Biochemist: The target is a bacterial CoA-binding domain-containing protein, with this sequence: MRVTKTEKEILSKYKTVAVVGASPDPERHSNAVMAYLIASGYKVIPINPTVESVLGRKTYPDLPSVPEKIEVVDVFRASDKVMPTVDEAIGIGAKVVWFQEGVINEEAAEKARQAGLIVIMDKCIAKAHAAFTGATH

The starting binder is a nanobody, numbered sequentially along its chain: QVQLVESGGGLVQAGGSLRLSCAASGSTSNIISTGWYRQAPGKQRELVAAIKMFGGDEYADSVKGRFTLSRDNAKNTVYLQMNSLKPEDTAVYYCNVRKIKEYWGQGTQVTVSS

Here is the predicted structure of the unmutated complex.
């Protein structure tokens, strides 16, 4: 997998990541990605309205309820359900919306870009980070 | 909360083979990587081989083609098959598991005589 210059800049510049669709189930991809990001030194905030914690981190039901600044919004939601997440990301002043593998919504991406956010789509943030750190010799 | 039990070290002639085992127990979910490091006298600890959750398997250049990682998920055990051993492979070999925290085994000595 190739890591773009933009992705490298995001991963080195921003340190606070909200994981939308976080799951306490260790077999879910969102759980594995969250564990990876924590181990890599990111501050990770799970967003899930149905559970109280994920990987020892307090969970919040939505982005506006988080009492701290979120820089990157990492999205594990069905492609047809991401627009409310994008609206929230814009409203809280996030810098990046990162749609995970299989999450593709051009309308939502365009809305985020027009609001000034950087959009990454259909790509795993953990795979990008692993490729970035492995390539930095 | 992860316990690592290493085995398989010993003395072997150059050109011979050894198989190291690392059995993990305890809280074994969310493992980011599992693998082997080694430290020879007077040298820094170095990565030998690792199975990574993201980014695939990694081997040190000095062991590629000679050493092979494998695993038995039912036993939570990772193996290092070491073939065509050389005197420069002589070291203490350490099992390593990385989750949010990092865990190490006690080390097992591998000595390769000429």
């Amino acid at each position: 997998m190739r890591v773009t210059k933009t992705e490298k800049e995001i991963l080195s510049k921003y340190k606070t990541v909200a994981v939308v669709g976080a799951s306490p189930d260790p077999e879910r991809h969102s759980n594995a990605v969250m564990a990876y990001l924590i181990a890599s030194g990111y501050k990770v905030i799970p967003i899930n309205p149905t559970v109280e914690s994920v990987l020892g981190r307090k969970t919040y039901p939505d982005l506006p309820s988080v009492p701290e600044k979120i820089e990157v919004v990492d999205v594990f939601r069905a492609s047809d359900k991401v627009m409310p997440t994008v609206d929230e990301a814009i409203g809280i002043g996030a810098k990046v919306v990162w749609f995970q593998e299989g999450v593709i919504n051009e309308e939502a991406a365009e809305k985020a870009r027009q609001a000034g956010l950087i959009v990454i789509m259909d790509k795993c943030i953990a795979k990008a980070h692993a490729a970035f750190t492995g390539a930095t010799h | 909360q992860v316990q690592l039990v290493e085995s398989g070290g010993g003395l072997v002639q150059a050109g011979g083979s050894l198989r190291l085992s690392c059995a993990a127990s305890g809280s074994t979910s969310n493992i980011i990587s599992t693998g082997w490091y080694r430290q020879a006298p007077g040298k820094q600890r170095e990565l030998v081989a690792a199975i990574k959750m993201f980014g695939g398997d990694e081997y040190a250049d000095s062991v590629k083609g000679r050493f092979t990682l494998s695993r038995d998920n039912a036993k939570n055990t990772v193996y290092l098959q070491m073939n065509s051993l050389k005197p420069e492979d002589t070291a203490v070999y350490y099992c390593n598991v990385r989750k949010i925290k990092e865990y190490w085994g006690q080390g097992t000595q591998v000595t390769v005589s000429s």

Structural biologist: All structures and effects on binding here are predicted by a model, so none should be taken as an experimental result.

Biochemist: With the starting nanobody as the template, what does K99P in CDR3 do?

Structural biologist: It ranks far worse. The binder's Lys99 only grazes the target's Ala39, yet with proline there the nanobody has no reliable placement. Since little direct contact is at stake, the cost may lie in the backbone: proline restricts its angles and removes an amide hydrogen, which could distort CDR3.

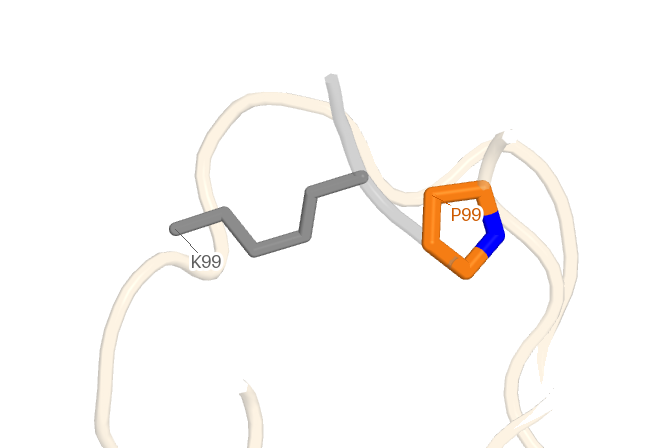
K99P, with the old side chain gray and the new one orange; target residues, blue in close-ups, are too distant to appear here. In every panel, a dashed line is a polar contact in that particular model; the description keeps to bonds found in a majority of the models.

Biochemist: What about K52R, in CDR2?

Structural biologist: Predicted affinity is essentially unchanged. Both side chains are positively charged, and neither holds a consistent contact with the target. Elsewhere, the binder's Asn30 stops resting against the target's Ala35, at no apparent cost. The template stays as it is.

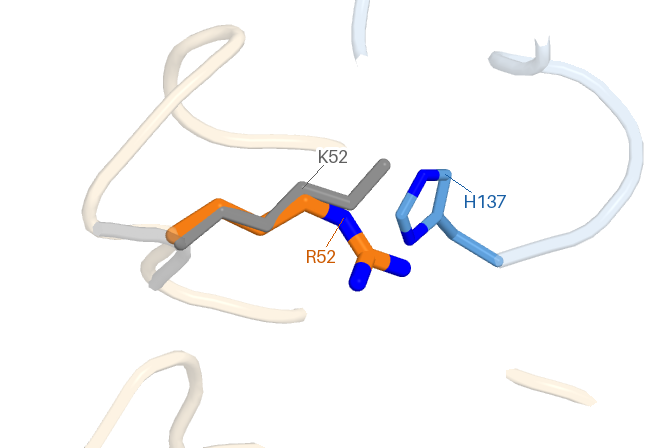
K52R, shown with the target's His137.

Biochemist: How does N30P in CDR1 fare together with M53L in CDR2?

Structural biologist: This variant ranks better and becomes the template. Pro30 gives up the hydrogen bond from Asn30 to the target's Asn31 but still lies against Ala35. Leu53 only brushes the target's Ala32, where Met53 sits more closely. Those thinner contacts don't explain the gain. Proline may steady CDR1 in a useful shape, but neither mutation can be credited alone.

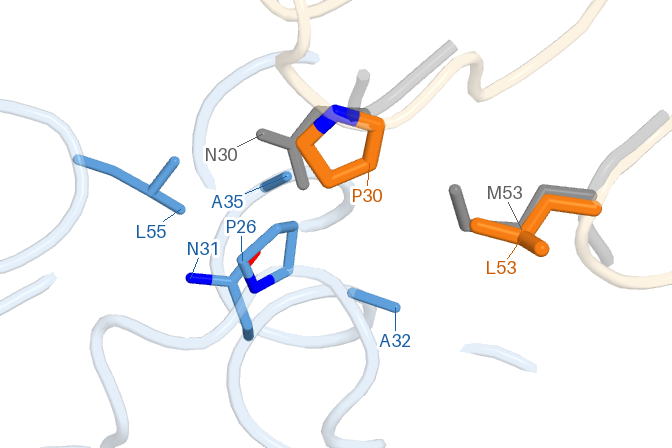
N30P and M53L, with the target's Pro26, Asn31, Ala32, Ala35 and Leu55.

Biochemist: And changing those same positions with P30L and L53R?

Structural biologist: The modelled interaction gets much weaker. In the template, Pro30 meets the target's Ala35 and Leu53 skims Ala32, whereas the variant has no dependable binding arrangement. Losing proline's rigidity could be responsible, as could bringing a charge close to a nonpolar patch.

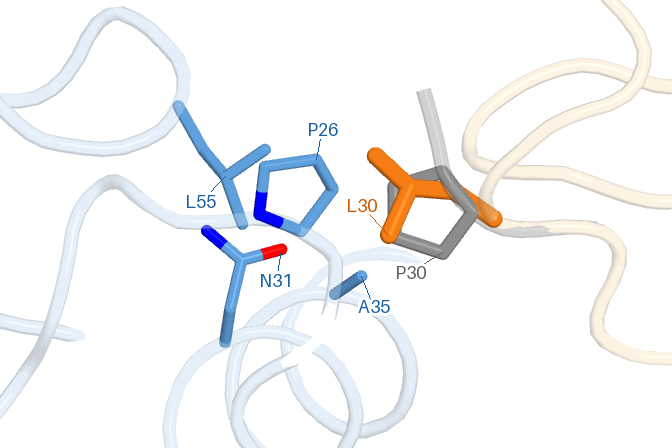
P30L, with the target's Pro26, Asn31, Ala35 and Leu55.

Biochemist: What happens with F54M in CDR2 plus R98L in CDR3?

Structural biologist: Predicted affinity decreases sharply. The template's Phe54 nestles among the target's Ala32, Val33, Tyr36, Ala126 and Lys127, while Arg98 leans on the target's Ala39 and hydrogen-bonds to its backbone. The variant cannot be placed with confidence. Methionine lacks the flat ring and leucine's side chain cannot donate that bond, so either loss may matter.

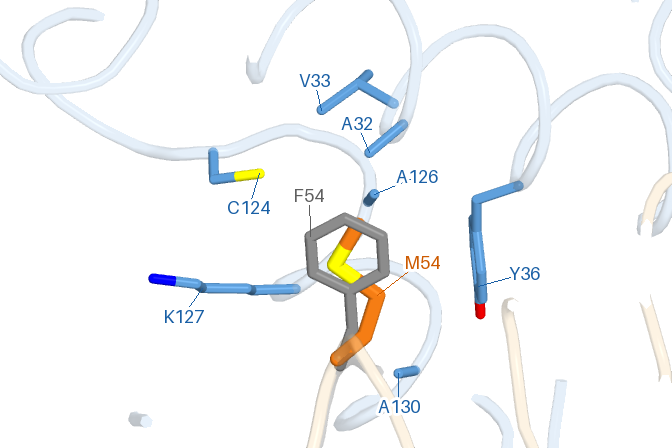
F54M, with target residues including Ala32, Val33, Tyr36, Ala126 and Lys127.

Biochemist: Suppose those positions take polar residues, F54N and R98H?

Structural biologist: That too is computed to be highly unfavorable, and no convincing complex emerges. Asparagine puts a small amide into the largely nonpolar site that Phe54 occupies. Histidine is shorter than arginine and may not reach the backbone of the target's Ala39.

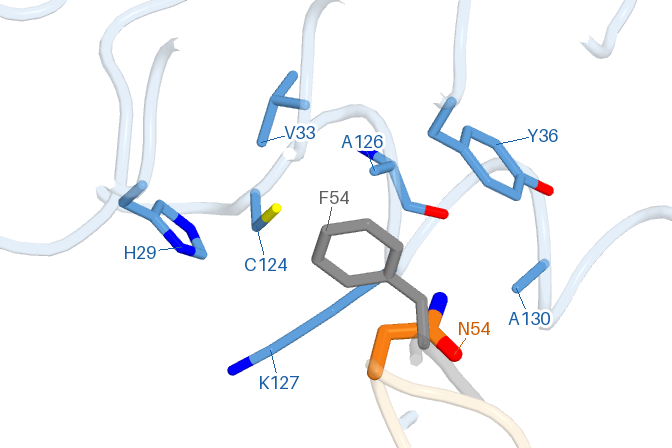
F54N laid onto the template's pose, with target residues including Val33, Tyr36 and Ala126.

Biochemist: What does F54T do by itself?

Structural biologist: It ranks far worse, so a change at this position alone is enough to lose a reliable pose. Threonine is short, branched and partly polar. It probably cannot bridge the target's helical segments around Tyr36 and Ala126 as the phenyl ring does.

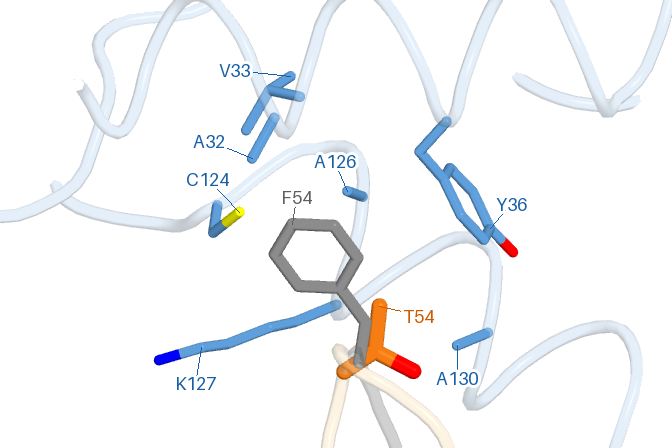
F54T laid onto the template's pose, with target residues including Ala32, Tyr36 and Ala126.

Biochemist: Back in CDR1, what comes of I32L?

Structural biologist: Predicted affinity increases, and Leu32 joins Pro30 and Leu53 in the template. Both isoleucine and leucine sit against the target's Ala35 and Tyr36, so no new partner accounts for the gain. Moving the branch one carbon farther from the backbone may let the same hydrophobic volume fit the helix more comfortably.

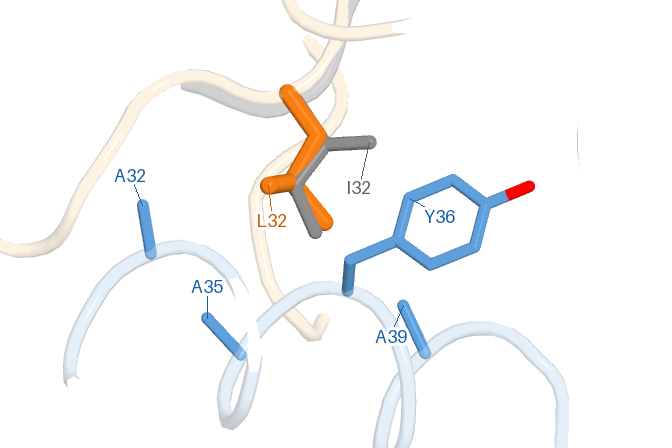
I32L, with the target's Ala32, Ala35, Tyr36 and Ala39.

Biochemist: And an aromatic residue there, L32F?

Structural biologist: That is expected to hurt badly. Leucine's contacts with the target's Ala35 and Tyr36 give way to an uncertain placement of the whole binder. Phenylalanine is also hydrophobic, so shape is the likelier problem: its rigid ring may be too bulky against this helix.

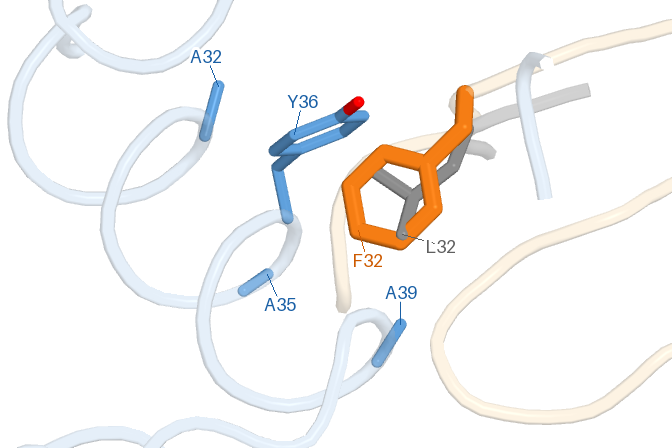
L32F, with the target's Ala32, Ala35, Tyr36 and Ala39.

Biochemist: How about T28L in CDR1 combined with F54W?

Structural biologist: The pair ranks worse. Thr28 lightly touches the target's Pro26, while Leu28 finds no lasting partner. Trp54 keeps phenylalanine's contacts with the target's Ala32, Val33, Tyr36 and Ala126 and adds Lys127 relative to this template, but the binder's Pro30 comes away from Ala35. The larger ring may nudge CDR1 out of place, though Leu28 could also be responsible.

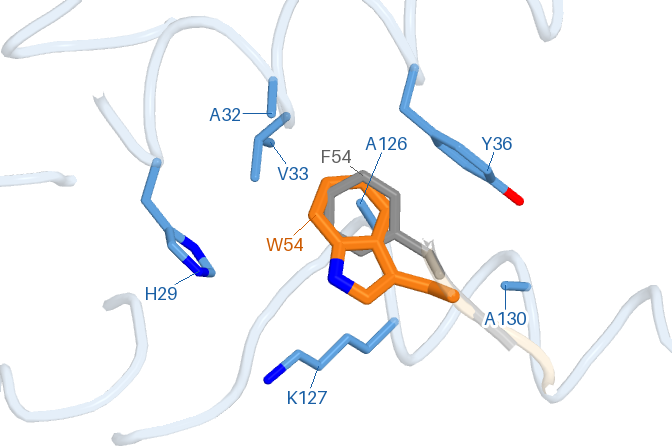
F54W, with target residues including Ala32, Val33, Tyr36, Ala126 and Lys127.

Biochemist: What do the neighboring CDR2 mutations F54Y and G55K give?

Structural biologist: A much weaker modelled interaction, with no trustworthy pose. Tyrosine retains the ring but brings a hydroxyl into Phe54's mostly nonpolar surroundings. Lysine adds length and charge where Gly55 just reaches the target's Ala130. Either could disturb the fit.

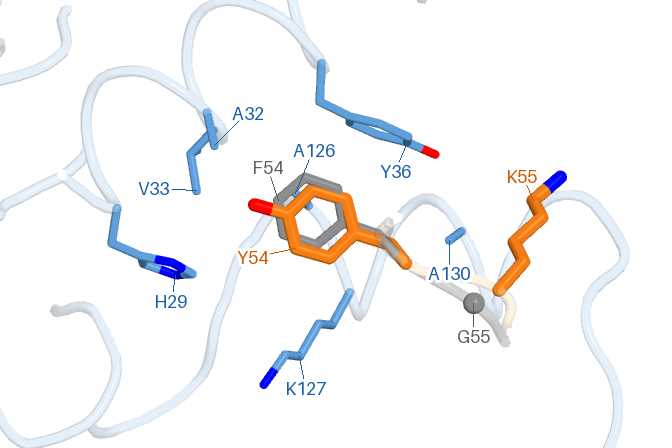
F54Y and G55K, with target residues including Tyr36, Ala126, Lys127 and Ala130.

Biochemist: What if L32D and F54D introduce acidic side chains?

Structural biologist: Predicted affinity decreases steeply, and the binder has no clear position. Leu32 and Phe54 both lie against the target's Tyr36 and nearby alanines. Aspartates would cover less of that surface, and burying their charges probably costs too much in lost hydration.

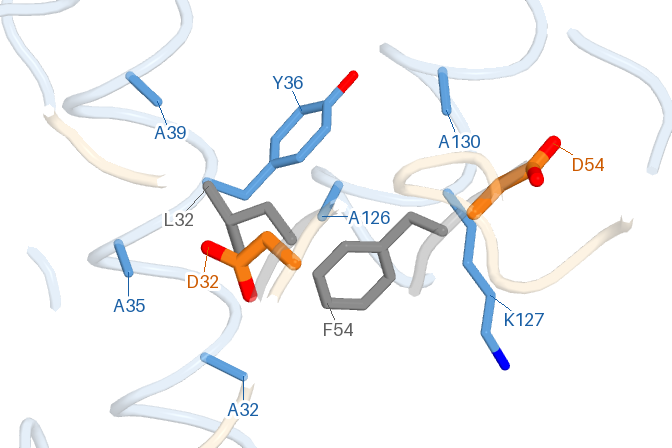
L32D and F54D laid onto the template's pose, with target residues including Ala35, Tyr36 and Ala126.

Biochemist: And G55E alongside I100A in CDR3?

Structural biologist: This variant ranks far worse, with no well-defined complex. The template's Ile100 covers a hydrophobic patch formed by the target's Ala35, Ile38 and Leu55, which alanine's methyl group would likely leave partly bare. Glutamate also puts a charge near the target's Ala130, and the two effects cannot be separated.

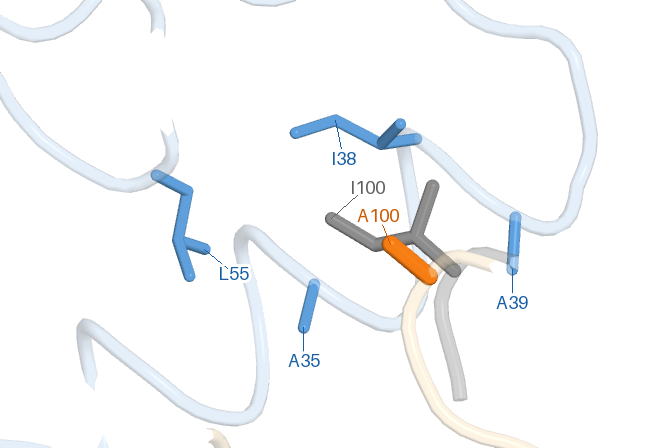
I100A, with the target's Ala35, Ile38, Ala39 and Leu55.

Biochemist: Where does F54M with G55Y lead?

Structural biologist: It is computed to be strongly unfavorable, and the nanobody sits differently. Met54 leaves phenylalanine's site for the target's Ala35, Ile38 and Leu55, the patch Ile100 covers in the template. Tyr55, rather than lying near the target's Ala130, meets its Pro26 and Leu55 and hydrogen-bonds to Asn31. These new contacts apparently don't compensate for the original arrangement.

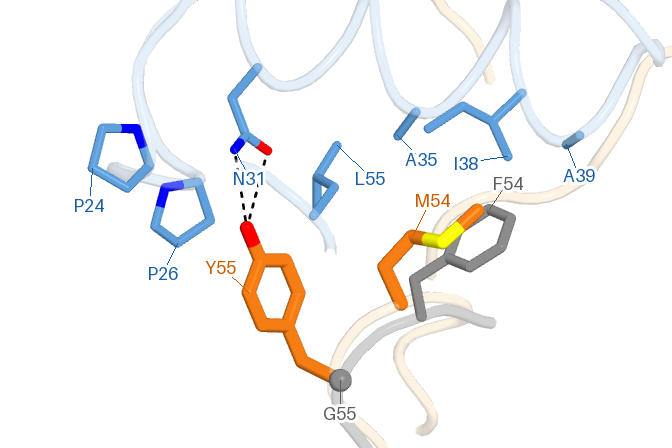
F54M and G55Y, with the old binder laid onto the new pose and target residues including Pro26, Asn31, Ile38 and Leu55.

Biochemist: What does a smaller side chain do in L32V?

Structural biologist: The modelled interaction gets weaker. Valine keeps leucine's contacts with the target's Ala35 and Tyr36 and adds Ala39, which the binder's Arg98 now presses against too. The contacts alone don't explain the decline. Valine branches next to the backbone, like isoleucine, and that shape may suit this spot less well.

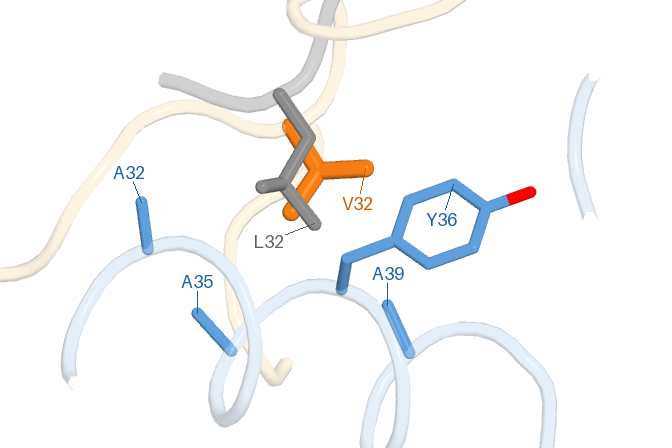
L32V, with the target's Ala32, Ala35, Tyr36 and Ala39.

Biochemist: How do P30K and I100L do together?

Structural biologist: They are expected to hurt a great deal, leaving the pose unresolved. In the template, Pro30 rests on the target's Ala32 and Ala35, and Ile100 on its Ala35, Ile38 and Leu55. Lysine replaces a compact ring with a flexible, charged chain. Leucine looks milder, but its different branching could contribute.

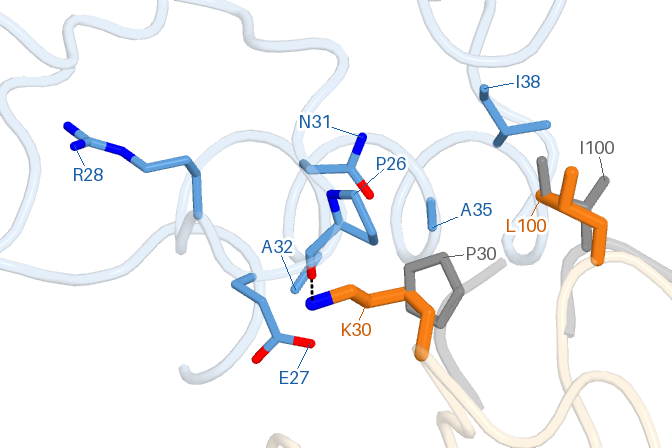
P30K and I100L, with target residues including Asn31, Ala32, Ala35 and Ile38.

Biochemist: What about methionines in both CDR2 and CDR3, F54M and K99M?

Structural biologist: The variant ranks far worse and lacks a credible placement. Lys99 has only marginal contact with the target's Ala39, whereas Phe54 is closely surrounded. Losing the ring is the more plausible cause, given the other variants at position 54, although K99M may add to it.

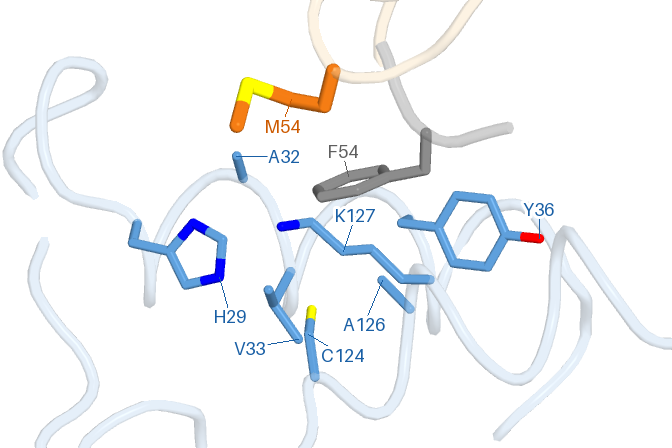
F54M laid onto the template's pose, with target residues including Ala32, Val33, Tyr36 and Ala126.

Biochemist: And K52R paired with G55A?

Structural biologist: Predicted affinity increases, and both mutations enter the template. Unlike Lys52, Arg52 makes glancing contact with the target's Ala135 and His137. Ala55 keeps glycine's light touch on the target's Ala130 and also brushes Ala135, so the interface may gain at its rim. K52R alone is neutral in the starting nanobody, which hints at a role for alanine or the combination, but no variant isolates G55A.

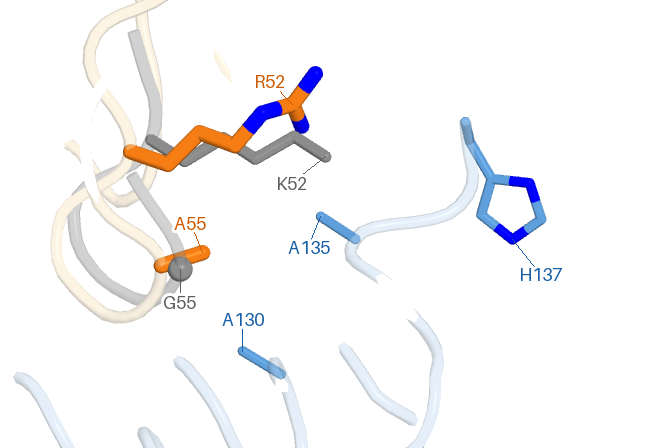
K52R and G55A, with the target's Ala130, Ala135 and His137.

Biochemist: Which design is best overall?

Structural biologist: The one carrying N30P, I32L, K52R, M53L and G55A. It ranks far better than the start, and its interface is predicted with confidence. Its sequence is: QVQLVESGGGLVQAGGSLRLSCAASGSTSPILSTGWYRQAPGKQRELVAAIRLFAGDEYADSVKGRFTLSRDNAKNTVYLQMNSLKPEDTAVYYCNVRKIKEYWGQGTQVTVSS

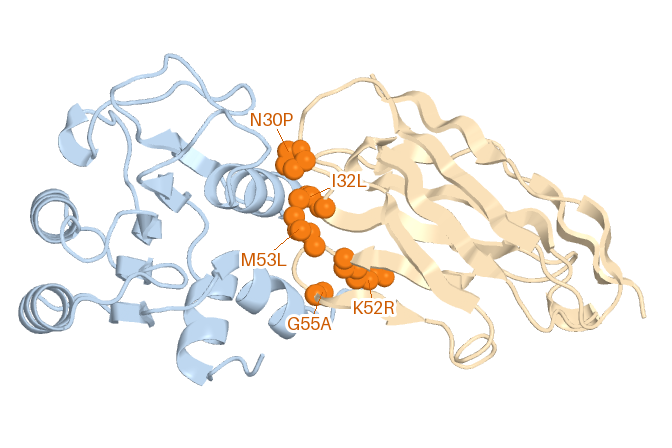
The whole final complex, with the target pale blue, the binder pale orange and side chains that differ from the start as orange spheres.

Biochemist: So what does this target want from a binder?

Structural biologist: The predictions favor closely fitted nonpolar side chains along the target's helix from Ala32 to Ala39. The binder's Phe54 is central, contacting the target's Ala32, Val33, Tyr36, Cys124, Ala126 and Lys127 in the final complex. At binder position 32, leucine suits Ala35 and Tyr36 better than isoleucine, valine or phenylalanine does. Pro30 lies against the target's Ala32 and Ala35, Ile100 covers its Ala35, Ile38 and Leu55, and Arg98 donates a hydrogen bond to its Ala39 backbone, though those binder positions change only in paired mutations. At the rim, Arg52 and a small Ala55 are favored together.

The predictions argue against proline at binder position 99, against replacing Phe54, especially with a nonaromatic residue, and against a bulky ring at 32. Variants with charges at 30, 32, 53, 54 or 55 also rank far worse, although each carries a second mutation. Extra contacts alone are a poor guide: the favored designs keep the hydrophobic core in place and make modest changes of shape in and around it.